Interviewer: The target is the DUF3892 domain-containing protein, and the binder is a nanobody, numbered sequentially along the chain shown.
Target sequence: MTLRITGRREDENGANTHYRLSDGRIVTRAEAVKMCENGELPNYHIYERDGIKYLRDNPDTSEMDNIDNQPLI
Starting nanobody, the first parent sequence: QVQLQESGGGLVQPGGSLRLSCAASGLTLRDYQMGWFRQAPGKEREFVAMIIWSIGNTDYADSVKGRFTISRDNGKNTVYLQMDSLKPEDTAVYYCAAQYIGEDYESTGLEDFSWGQGTQVTVSS

Predicted complex (target, then binder):
Amino acid sequence: MTLRITGRREDENGANTHYRLSDGRIVTRAEAVKMCENGELPNYHIYERDGIKYLRDNPDTSEMDNIDNQPLI
Amino acid sequence: QVQLQESGGGLVQPGGSLRLSCAASGLTLRDYQMGWFRQAPGKEREFVAMIIWSIGNTDYADSVKGRFTISRDNGKNTVYLQMDSLKPEDTAVYYCAAQYIGEDYESTGLEDFSWGQGTQVTVSS
Repeated sequence: MTLRITGRREDENGANTHYRLSDGRIVTRAEAVKMCENGELPNYHIYERDGIKYLRDNPDTSEMDNIDNQPLI
Repeated sequence: QVQLQESGGGLVQPGGSLRLSCAASGLTLRDYQMGWFRQAPGKEREFVAMIIWSIGNTDYADSVKGRFTISRDNGKNTVYLQMDSLKPEDTAVYYCAAQYIGEDYESTGLEDFSWGQGTQVTVSS
């Protein structure tokens, strides 16, 4: 089954630092970007701003699966 | 290093219940998540449930949601998996797992987990 993000951890500025995946792992944002670049997170894409890469939901994902709707961990 | 000891497996009829326990020894689990994976014969090990020790947040595989409940006893360094409405497809060896998730955590995938020895759950009529 396709891996999904099921939780998120934020720093004090509200930026995501870690993600929980549907296979039970908690990974850093850097690792999640690497996984996405390797095709392991097909429901997400890489968005780069000011030289920083981060994950964004693909346009046709449901709101329930949106990263921003996942619980803080 | 965390050491994990599972118990509670056994043989049960479809529709029955079991409660698995996993005792962690050697460390305070404040910066860990703990939970369960399972492996059926000829299949890869798969996620079942996890609980983040410090905050109590839980997550479940879709195949067990509504039937399984993970919980913890902070005073005993123990996590539990209550398994209700068991089906033959739940038959597997269940492994307790723990992952360090402190602020200095560096992810390396499934190699980050400490594993128990496994306990057999068999659901058969």
Both structures and outcomes here are computed: a structure prediction model's interface score, not a laboratory assay, settles whether a mutation counts as better or worse. Trial 1 pairs Asn57Thr in CDR2 with Gly109Lys in CDR3. What do the old residues do?

Designer: In the binder, Asn57 hydrogen-bonds to the target's Arg20, while Gly109 only grazes the target's Arg25. The pair comes out behind in the prediction, by a plain margin, so the parent sequence stays. Neither new residue has contacts the model can place with confidence. One likely factor is charge: Lys109 puts a positive group near Arg25, which is also positive.

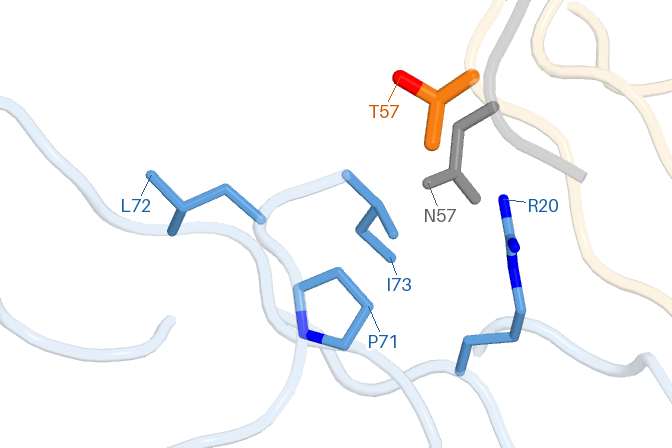
Asn57Thr beside target residues Arg20, Pro71, Leu72 and Ile73, with the old side chain gray, the new one orange and the target blue. Here and below, any dashes link polar atoms that lie close in one sampled model; the text counts only contacts that most of the models share.

Interviewer: Trial 2 combines Thr58Ile in CDR2 with Ile101Glu in CDR3. What is there beforehand?

Designer: Thr58 lies at the edge of the target's Arg20, with little contact. Ile101 does more: its side chain rests against the target's Ile26, and its backbone hydrogen-bonds to Arg9. Together the mutations are predicted to be severely damaging, and the parent sequence is kept. The contacts of both new residues are uncertain. A charged glutamate probably makes a poor substitute for a greasy isoleucine facing Ile26.

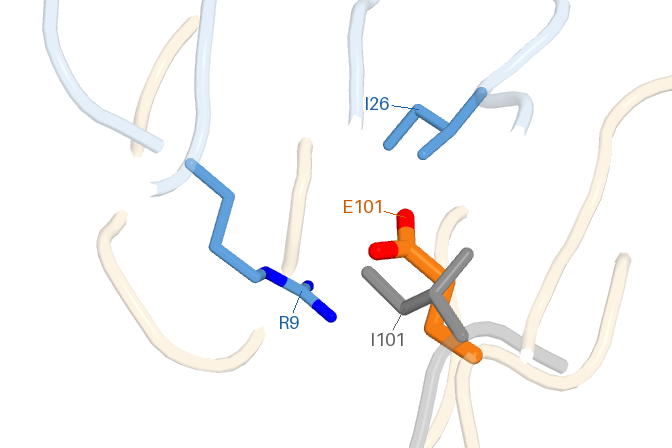
Ile101Glu laid onto the earlier pose, near target residues Arg9 and Ile26.

Interviewer: Trial 3 makes two side chains larger, with Ile52Tyr in CDR2 and Ser107Leu in CDR3. What do they replace?

Designer: Ile52 sits against the target's Ile73, and Ser107 against the target's Val27. Predicted affinity falls sharply, so neither mutation is carried forward. The model gives no reliable placement for Tyr52 or Leu107. Size is a reasonable suspect, since both newcomers are bulkier than the residues they replace, but the trial can't say which one matters more.

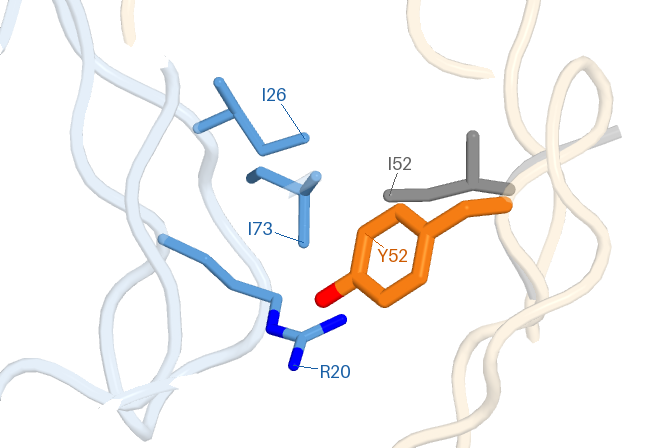
Ile52Tyr laid onto the earlier pose, near target residues Arg20, Ile26 and Ile73.

Interviewer: Trial 4 stays within CDR3: Gly102Lys and Tyr105Pro. What are the starting contacts?

Designer: Gly102 just brushes the target's Arg9, and the side chain of Tyr105 hydrogen-bonds to the backbone of the target's Ile26. The double mutant comes out far ahead in the prediction and becomes the new parent sequence, carrying Lys102 and Pro105.

The whole pose shifts. The backbone of Lys102 now hydrogen-bonds to the target's His18. Pro105 lies against Thr17 and shares a backbone-to-backbone hydrogen bond with Ala30. Elsewhere, the binder's Gln33 gains a hydrogen bond to Arg20, Ile52 reaches Ile26, and Glu106 forms a salt bridge with Arg29. The price is Phe47's contact with Asp23, Ile55's with Ile73 and Asn57's hydrogen bond to Arg20. The pairing of Glu106 with Arg29, opposite charges, may be part of the gain, but credit can't be divided between the two mutations.

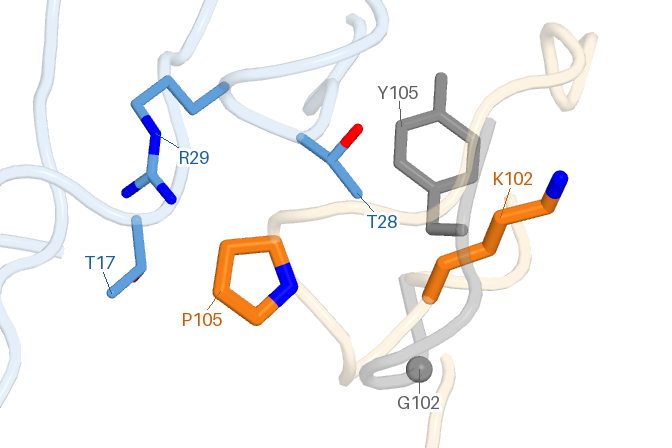
Tyr105Pro and Gly102Lys, with the old binder laid onto the new pose, near target residues Thr17, Thr28 and Arg29.

Interviewer: Trial 5 tries two close relatives, Ile52Leu in CDR2 and Glu106Asp in CDR3. What do the originals hold?

Designer: Ile52 touches the target's Ile26 and Ile73, and Glu106 has its salt bridge with the target's Arg29. The pair is predicted to be tolerated, with no real change, so the parent sequence stays as it is. Leu52 keeps Ile73 but gives up Ile26, Asp106 keeps the salt bridge, and the binder's Phe37 picks up contact with Asp23. That fits the chemistry: one swap stays greasy and the other stays negative.

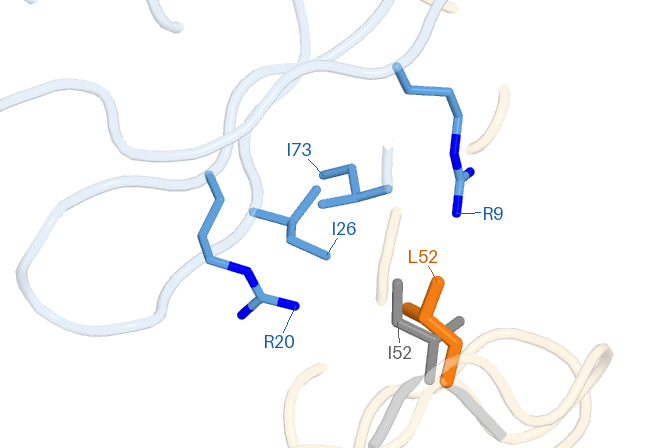
Ile52Leu near target residues Arg9, Arg20, Ile26 and Ile73.

Interviewer: Trial 6 has Gln99His in CDR3 and Phe113Tyr, also in CDR3. Where do those two sit?

Designer: Both are near the target's Arg25. Gln99 lies against it, and its side chain hydrogen-bonds to the backbone of Ile26. Phe113 covers Arg25 and Gly24. The change is expected to hurt badly, and it is dropped. No dependable contacts are modelled for His99 or Tyr113. Tyrosine is still aromatic but brings a polar hydroxyl, and histidine has a different shape from glutamine; either could be at fault.

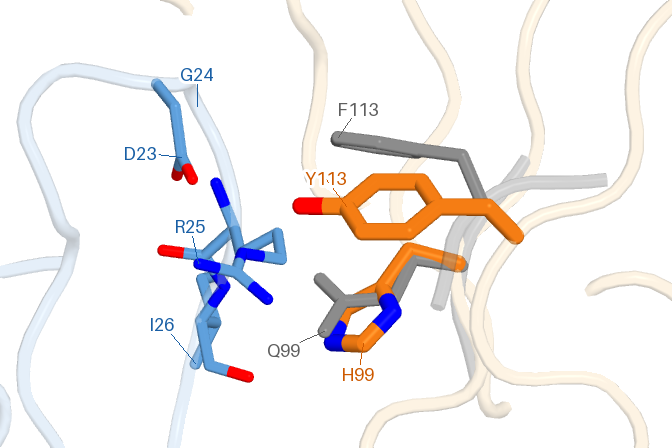
Phe113Tyr and Gln99His laid onto the earlier pose, near target residues Asp23, Gly24, Arg25 and Ile26.

Interviewer: Trial 7 exchanges characters: Gln33Ile in CDR1 and Ile101Gln in CDR3. What is at stake?

Designer: Gln33 is busy. Its side chain hydrogen-bonds to the target's Arg20 and to the backbone of Gly24, and it also touches Ile26. Ile101 rests on that same Ile26. The double mutant falls far behind in the prediction, leaving the parent sequence in place. The new contacts can't be placed with confidence, but isoleucine's side chain cannot form hydrogen bonds, so Gln33's polar links would go. Gln101, meanwhile, is less greasy against Ile26.

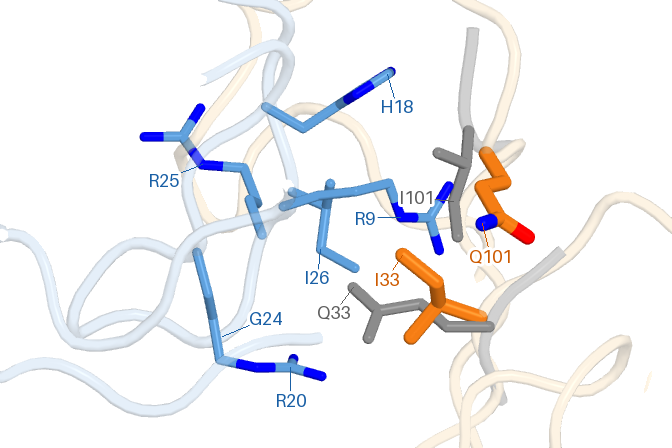
Gln33Ile and Ile101Gln laid onto the earlier pose, near target residues Arg9, His18, Arg20, Gly24, Arg25 and Ile26.

Interviewer: Trial 8 returns to position 101 with Ile101Ser, joined by Asp112Lys, both in CDR3. What changes hands?

Designer: Ile101 has its contact with the target's Ile26, whereas Asp112 has no steady partner on the target. Predicted affinity drops by a large margin, and the parent sequence holds. The backbone of Ser101 hydrogen-bonds to Arg9, but the contact with Ile26 is gone, and Lys112 touches nothing steadily. The pose also moves, costing Lys102's backbone bond to His18, Leu110's contact with Arg25 and Phe113's with Gly24. Serine is probably too small and polar to replace isoleucine here.

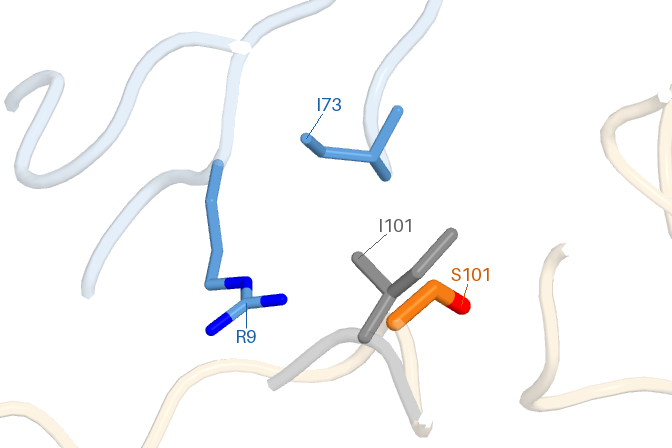
Ile101Ser, with the old binder laid onto the new pose, near target residues Arg9 and Ile73.

Interviewer: Trial 9 adds two acids, Met50Glu in CDR2 and Pro105Asp in CDR3. What are they replacing?

Designer: Met50 has only a marginal contact with the target's Arg20. Pro105 rests on the target's Thr17 and has the backbone-to-backbone bond with Ala30. These mutations are predicted to be highly damaging, and neither is kept. The model is unsure where both acids go. Glu50 might seem a natural partner for the positive Arg20, but any such attraction doesn't rescue the pair, and the contacts don't show why.

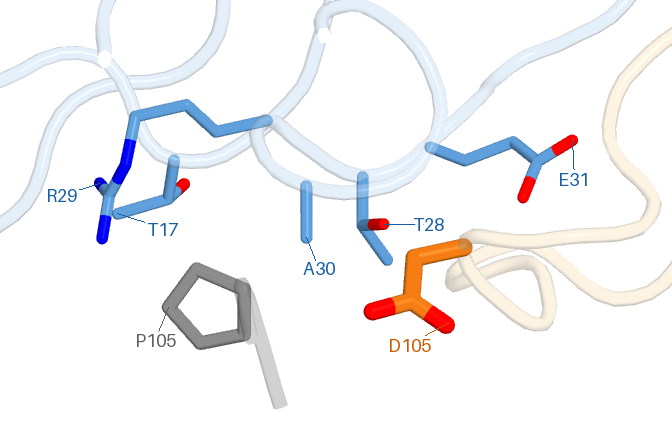
Pro105Asp laid onto the earlier pose, near target residues Thr17, Thr28, Arg29, Ala30 and Glu31.

Interviewer: Trial 10 is Asp59Asn in CDR2 with Phe113Glu in CDR3. What do the parent's residues contribute?

Designer: Asp59 pairs with the target's Arg20 through a salt bridge and also lies against it. Phe113 covers the target's Gly24 and Arg25. The result is well behind in the prediction, so the parent sequence goes on unchanged. Neither replacement settles into a trustworthy contact. Asparagine has no negative charge and so can't keep the salt bridge, while glutamate gives up phenylalanine's aromatic surface. Which loss counts more is unknown.

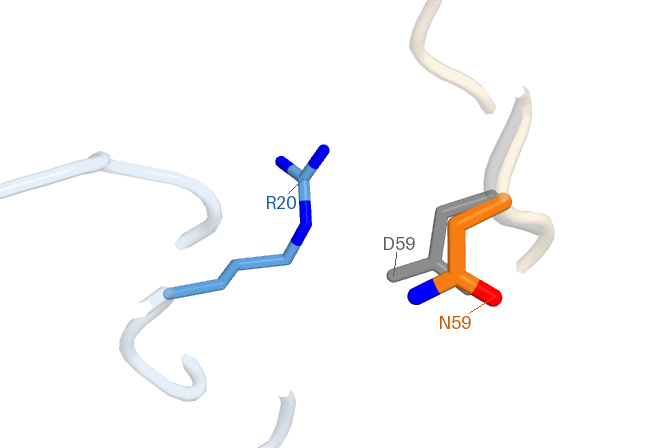
Asp59Asn laid onto the earlier pose, near target residue Arg20.

Interviewer: Trial 11 puts Ile52Glu in CDR2 together with Pro105Asp in CDR3. What does Ile52 touch in this parent?

Designer: It touches the target's Ile26 and Ile73, while Pro105 still has Thr17 and its backbone bond to Ala30. The pair is expected to hurt a great deal, and it is not carried forward. Again the model offers no firm contacts for the new residues. A charged side chain is likely a poor match for two isoleucines. Pro105Asp now features in two heavy predicted losses, each time with a partner that could share the blame.

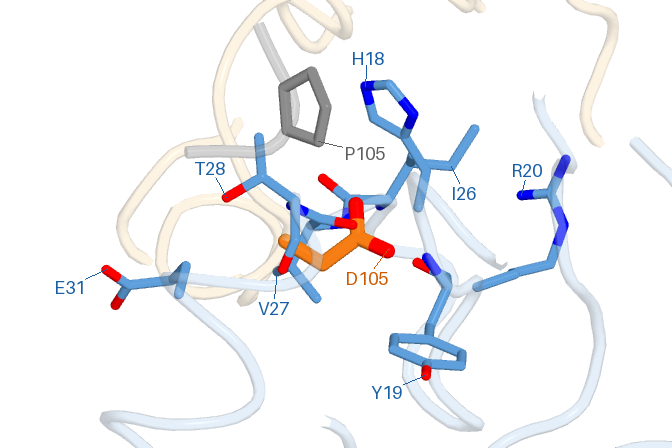
Pro105Asp laid onto the earlier pose, near target residues His18, Tyr19, Arg20, Ile26, Val27, Thr28 and Glu31.

Interviewer: Trial 12 places serine at two CDR3 positions, Lys102Ser and Pro105Ser. Which contacts are in play?

Designer: The backbone bond from Lys102 to the target's His18, and Pro105's contact with Thr17 plus its backbone bond to Ala30. The prediction barely moves: the mutations are tolerated, and the parent sequence remains. Ser102 and Ser105 keep all of those contacts, and the backbone of Ser105 adds a hydrogen bond to Thr28. Around them, Phe47 regains Asp23, Asn57 regains its bond to Arg20, and Thr108 touches Glu31. Gln33 loses its bond to Arg20, Leu110 its contact with Arg25, and Phe113 its contact with Gly24. Since position 102 bonds through its backbone, losing the lysine side chain may matter little.

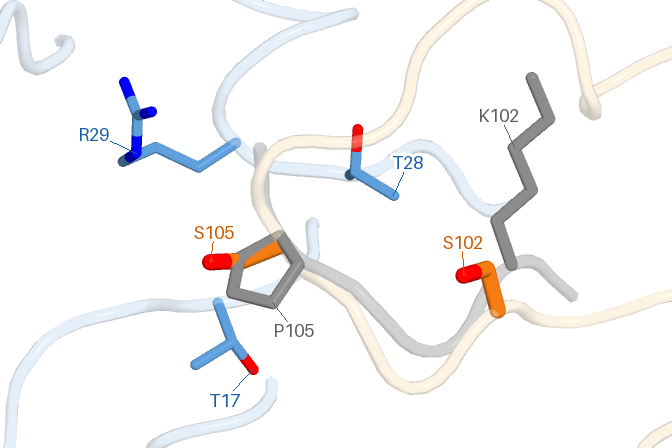
Pro105Ser and Lys102Ser near target residues Thr17, Thr28 and Arg29.

Interviewer: Trial 13 takes neighbours in CDR3, Ser107Glu and Thr108Asn. What do they hold?

Designer: The backbone of Ser107 hydrogen-bonds to the target's Thr28, and Thr108 sits against the target's Ala30. Predicted affinity falls steeply; the parent sequence stays. Glu107 and Asn108 are left with only glancing contact with those same residues. Gly109's backbone bond to Glu31 and Leu110's contact with Arg25 vanish too. Glutamate is larger than serine as well as charged, so it may not fit this close to the target.

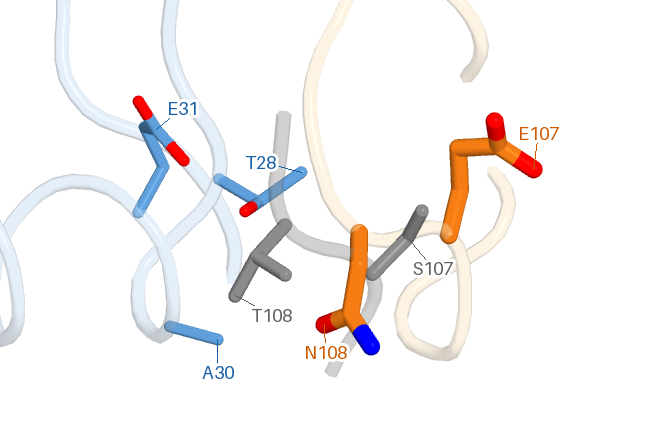
Ser107Glu and Thr108Asn near target residues Thr28, Ala30 and Glu31.

Interviewer: Trial 14 brings back Ile52Leu, now with Tyr100Lys in CDR3. What does Tyr100 do?

Designer: Nothing steady with the target. Ile52 has its two isoleucines, Ile26 and Ile73. The combination is predicted to be advantageous, by a plain margin, and becomes the parent sequence with Leu52 and Lys100 added to Lys102 and Pro105.

Leu52 keeps only Ile73, and Lys100 is as free of steady target contacts as the tyrosine was. Phe47 gains Asp23, Ile55 gains Ile73, and Asp59 trades its salt bridge with Arg20 for a hydrogen bond to Thr6. Leu110 loses Arg25, and Phe113 loses Gly24. Ile52Leu made no real difference beside Glu106Asp, which hints that Lys100 helps, but the contacts don't explain how.

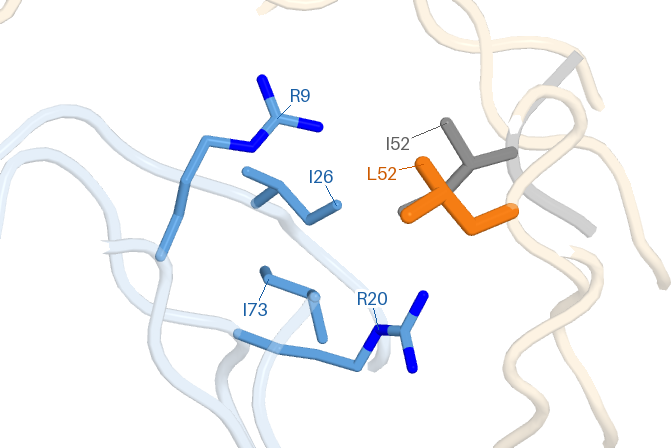
Ile52Leu near target residues Arg9, Arg20, Ile26 and Ile73.

Interviewer: Trial 15 tests Ile55Val in CDR2 and Lys102Tyr in CDR3. What is the position before?

Designer: Ile55 lies against the target's Ile73. Lys102 touches the target's Thr28 and has its backbone bond to His18. The double mutant trails the parent sequence clearly in the prediction, so the parent is retained. Val55 loses steady contact, perhaps because it is shorter, while Tyr102 keeps only the backbone bond. Asp59 recovers its salt bridge with Arg20 and Asp112 forms one with Arg25, but Asn57 loses the backbone of Leu72, Asp59 loses Thr6, and Glu111 no longer lies against Arg25.

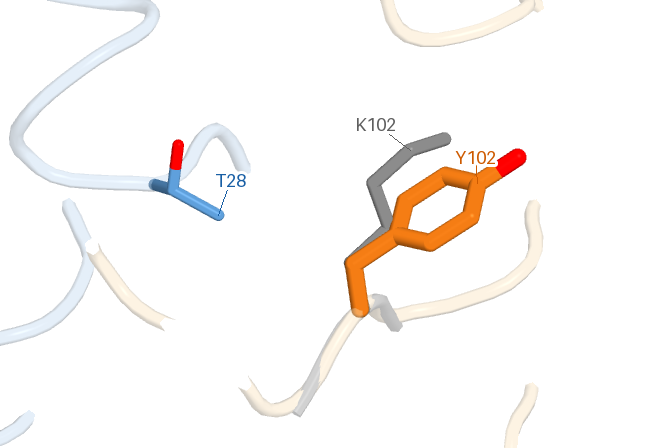
Lys102Tyr near target residue Thr28.

Interviewer: Trial 16 offers two greasy residues in CDR3, Glu103Phe and Pro105Leu. What do the old ones touch?

Designer: Glu103 scarcely meets the target's His18; Pro105 has Thr17 and the backbone bond to Ala30. The mutations are expected to hurt severely, and the parent sequence stands. Phe103 makes only slight contact with Arg9 and His18, and Leu105 keeps Thr17 but loses the bond to Ala30. Gln99 gains Arg25, Leu110 gains Glu31 and Phe113 gains Gly24. Against that, Glu106 loses its salt bridge with Arg29, Gly109 its backbone bond to Glu31, and Glu111 its contact with Arg25. The added bulk may disturb the loop, though the two mutations can't be separated.

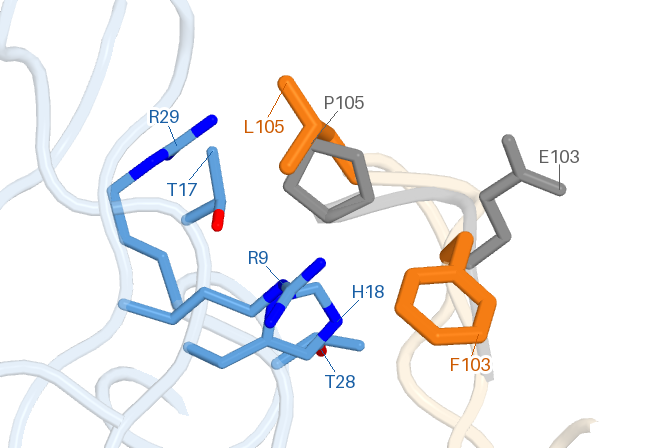
Pro105Leu and Glu103Phe near target residues Arg9, Thr17, His18, Thr28 and Arg29.

Interviewer: Trial 17 pairs Ser107Thr with Glu111Lys, both in CDR3. What does Glu111 do?

Designer: It forms a salt bridge with the target's Arg25 and lies against Arg25 and Val27, although the target's Glu31, of like charge, is close by. Ser107 has its backbone bond to Thr28. The outcome is far behind in the prediction, and the parent sequence is unchanged. Thr107 keeps its bond, but Lys111 has no steady contact. A positive lysine can't form a salt bridge with a positive arginine, which probably contributes. Asp59's regained salt bridge with Arg20 and Pro105's new contact with Arg29 don't make up for it.

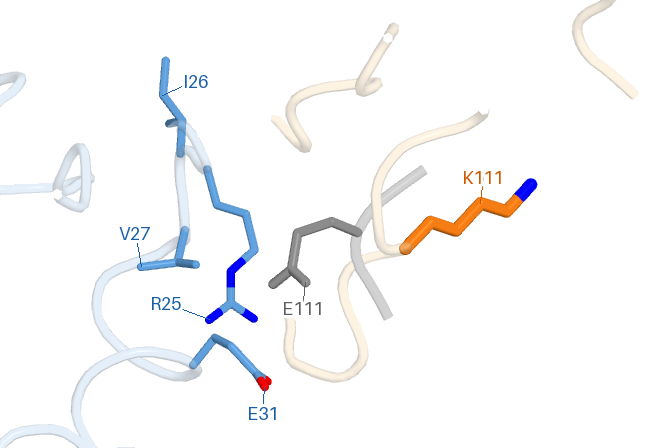
Glu111Lys near target residues Arg25, Ile26, Val27 and Glu31.

Interviewer: Trial 18 has Leu52Ile in CDR2, which restores the starting residue, and Pro105Ser in CDR3. What do the present residues touch?

Designer: Leu52 touches the target's Ile73, and Pro105 has Thr17 and the backbone bond to Ala30. Predicted affinity falls plainly, so Leu52 and Pro105 stay. Yet Ile52 adds contact with Ile26, and Ser105 keeps both of proline's contacts. Asp59 regains its salt bridge with Arg20 and Leu110 regains Arg25, while Asp59 loses Thr6, Gln99 loses its contact with Ile26, and Glu111 its contact with Arg25. This mixed picture doesn't account for the result.

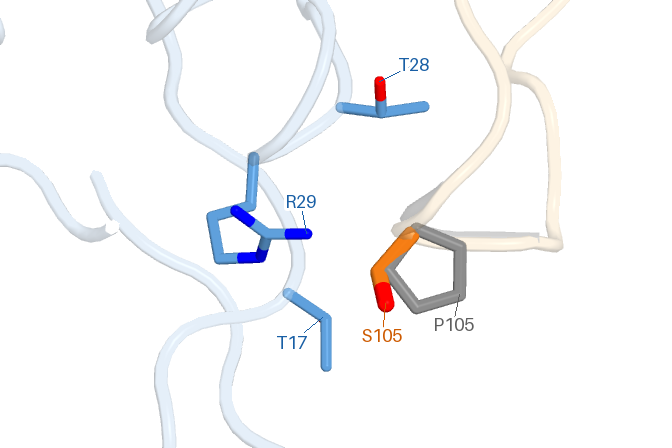
Pro105Ser near target residues Thr17, Thr28 and Arg29.

Interviewer: Trial 19 adds two acids to CDR3, Thr108Glu and Gly109Asp. What do they displace?

Designer: Thr108 rests on the target's Ala30, and Gly109's backbone hydrogen-bonds to the target's Glu31. The pair is predicted to be damaging, to a plain rather than large degree, and the parent sequence remains. Glu108 keeps Ala30, but Asp109 barely meets Glu31. Leu110 gains Glu31, Gln99 loses Ile26, and Glu111 loses both its contact and its salt bridge with Arg25. Adding negative charge near Glu31 is a likely part of the problem.

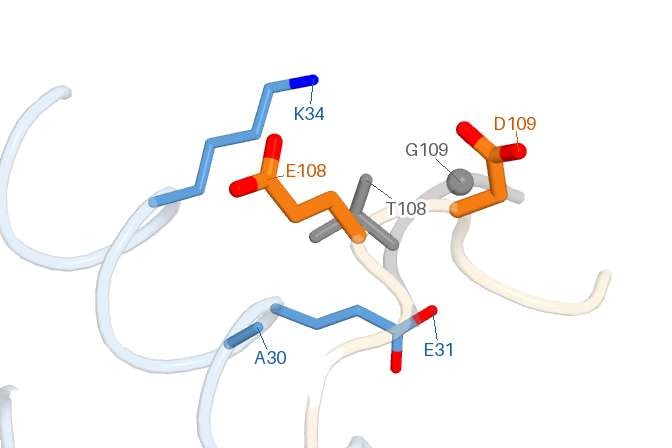
Thr108Glu and Gly109Asp near target residues Ala30, Glu31 and Lys34.

Interviewer: That is the final trial. Which design is best overall?

Designer: The parent sequence set in trial 14. It differs from the start by Ile52Leu, Tyr100Lys, Gly102Lys and Tyr105Pro, and comes out far ahead of it in the prediction, with moderate confidence in the modelled interface.
Final nanobody: QVQLQESGGGLVQPGGSLRLSCAASGLTLRDYQMGWFRQAPGKEREFVAMILWSIGNTDYADSVKGRFTISRDNGKNTVYLQMDSLKPEDTAVYYCAAQKIKEDPESTGLEDFSWGQGTQVTVSS

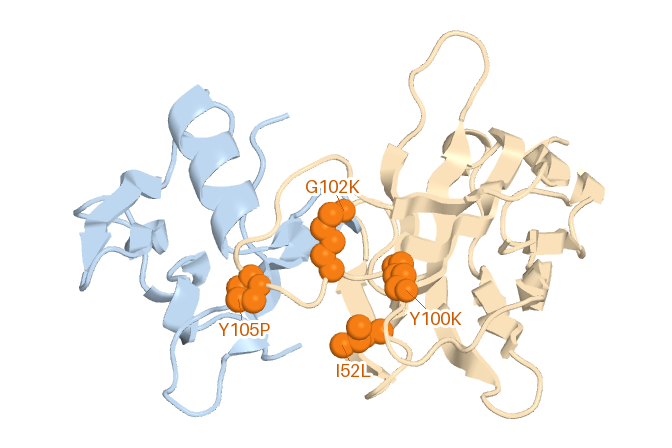
The whole final complex, with the target pale blue, the binder pale orange and the side chains that differ from the start as orange spheres.

Interviewer: What does this target want from a binder?

Designer: The predictions favor greasy side chains facing the target's isoleucines. At position 101, isoleucine suits Ile26, and glutamate, glutamine and serine all accompany large predicted losses. Position 52 accepts isoleucine or leucine near Ile73; the tyrosine and glutamate pairs fare far worse. Isoleucine at 55 also touches Ile73.

Polar and charged residues need the right partners. Gln33 and Asn57 supply hydrogen bonds, and Asp59 answers Arg20. An acid at 106 matches Arg29, with glutamate or aspartate tolerated, and Glu111 matches Arg25. Phe113 gives aromatic cover near Arg25, where the tyrosine and glutamate pairs both do badly.

In the CDR3 stretch along Thr28 to Glu31, small residues look safest: serine at 107, threonine at 108, glycine at 109. Proline is the best-supported choice at 105; serine is neutral in one pair and worse in another, while the aspartate and leucine pairs fall far behind. Position 102 works mainly through its backbone, so its side chain seems more flexible.

What to avoid is acid near Glu31, lysine facing Arg25, and bulk or charge where a small or greasy residue already fits. Nearly all of this comes from paired mutations, so each lesson about a single position is a lead to test alone, not a settled rule.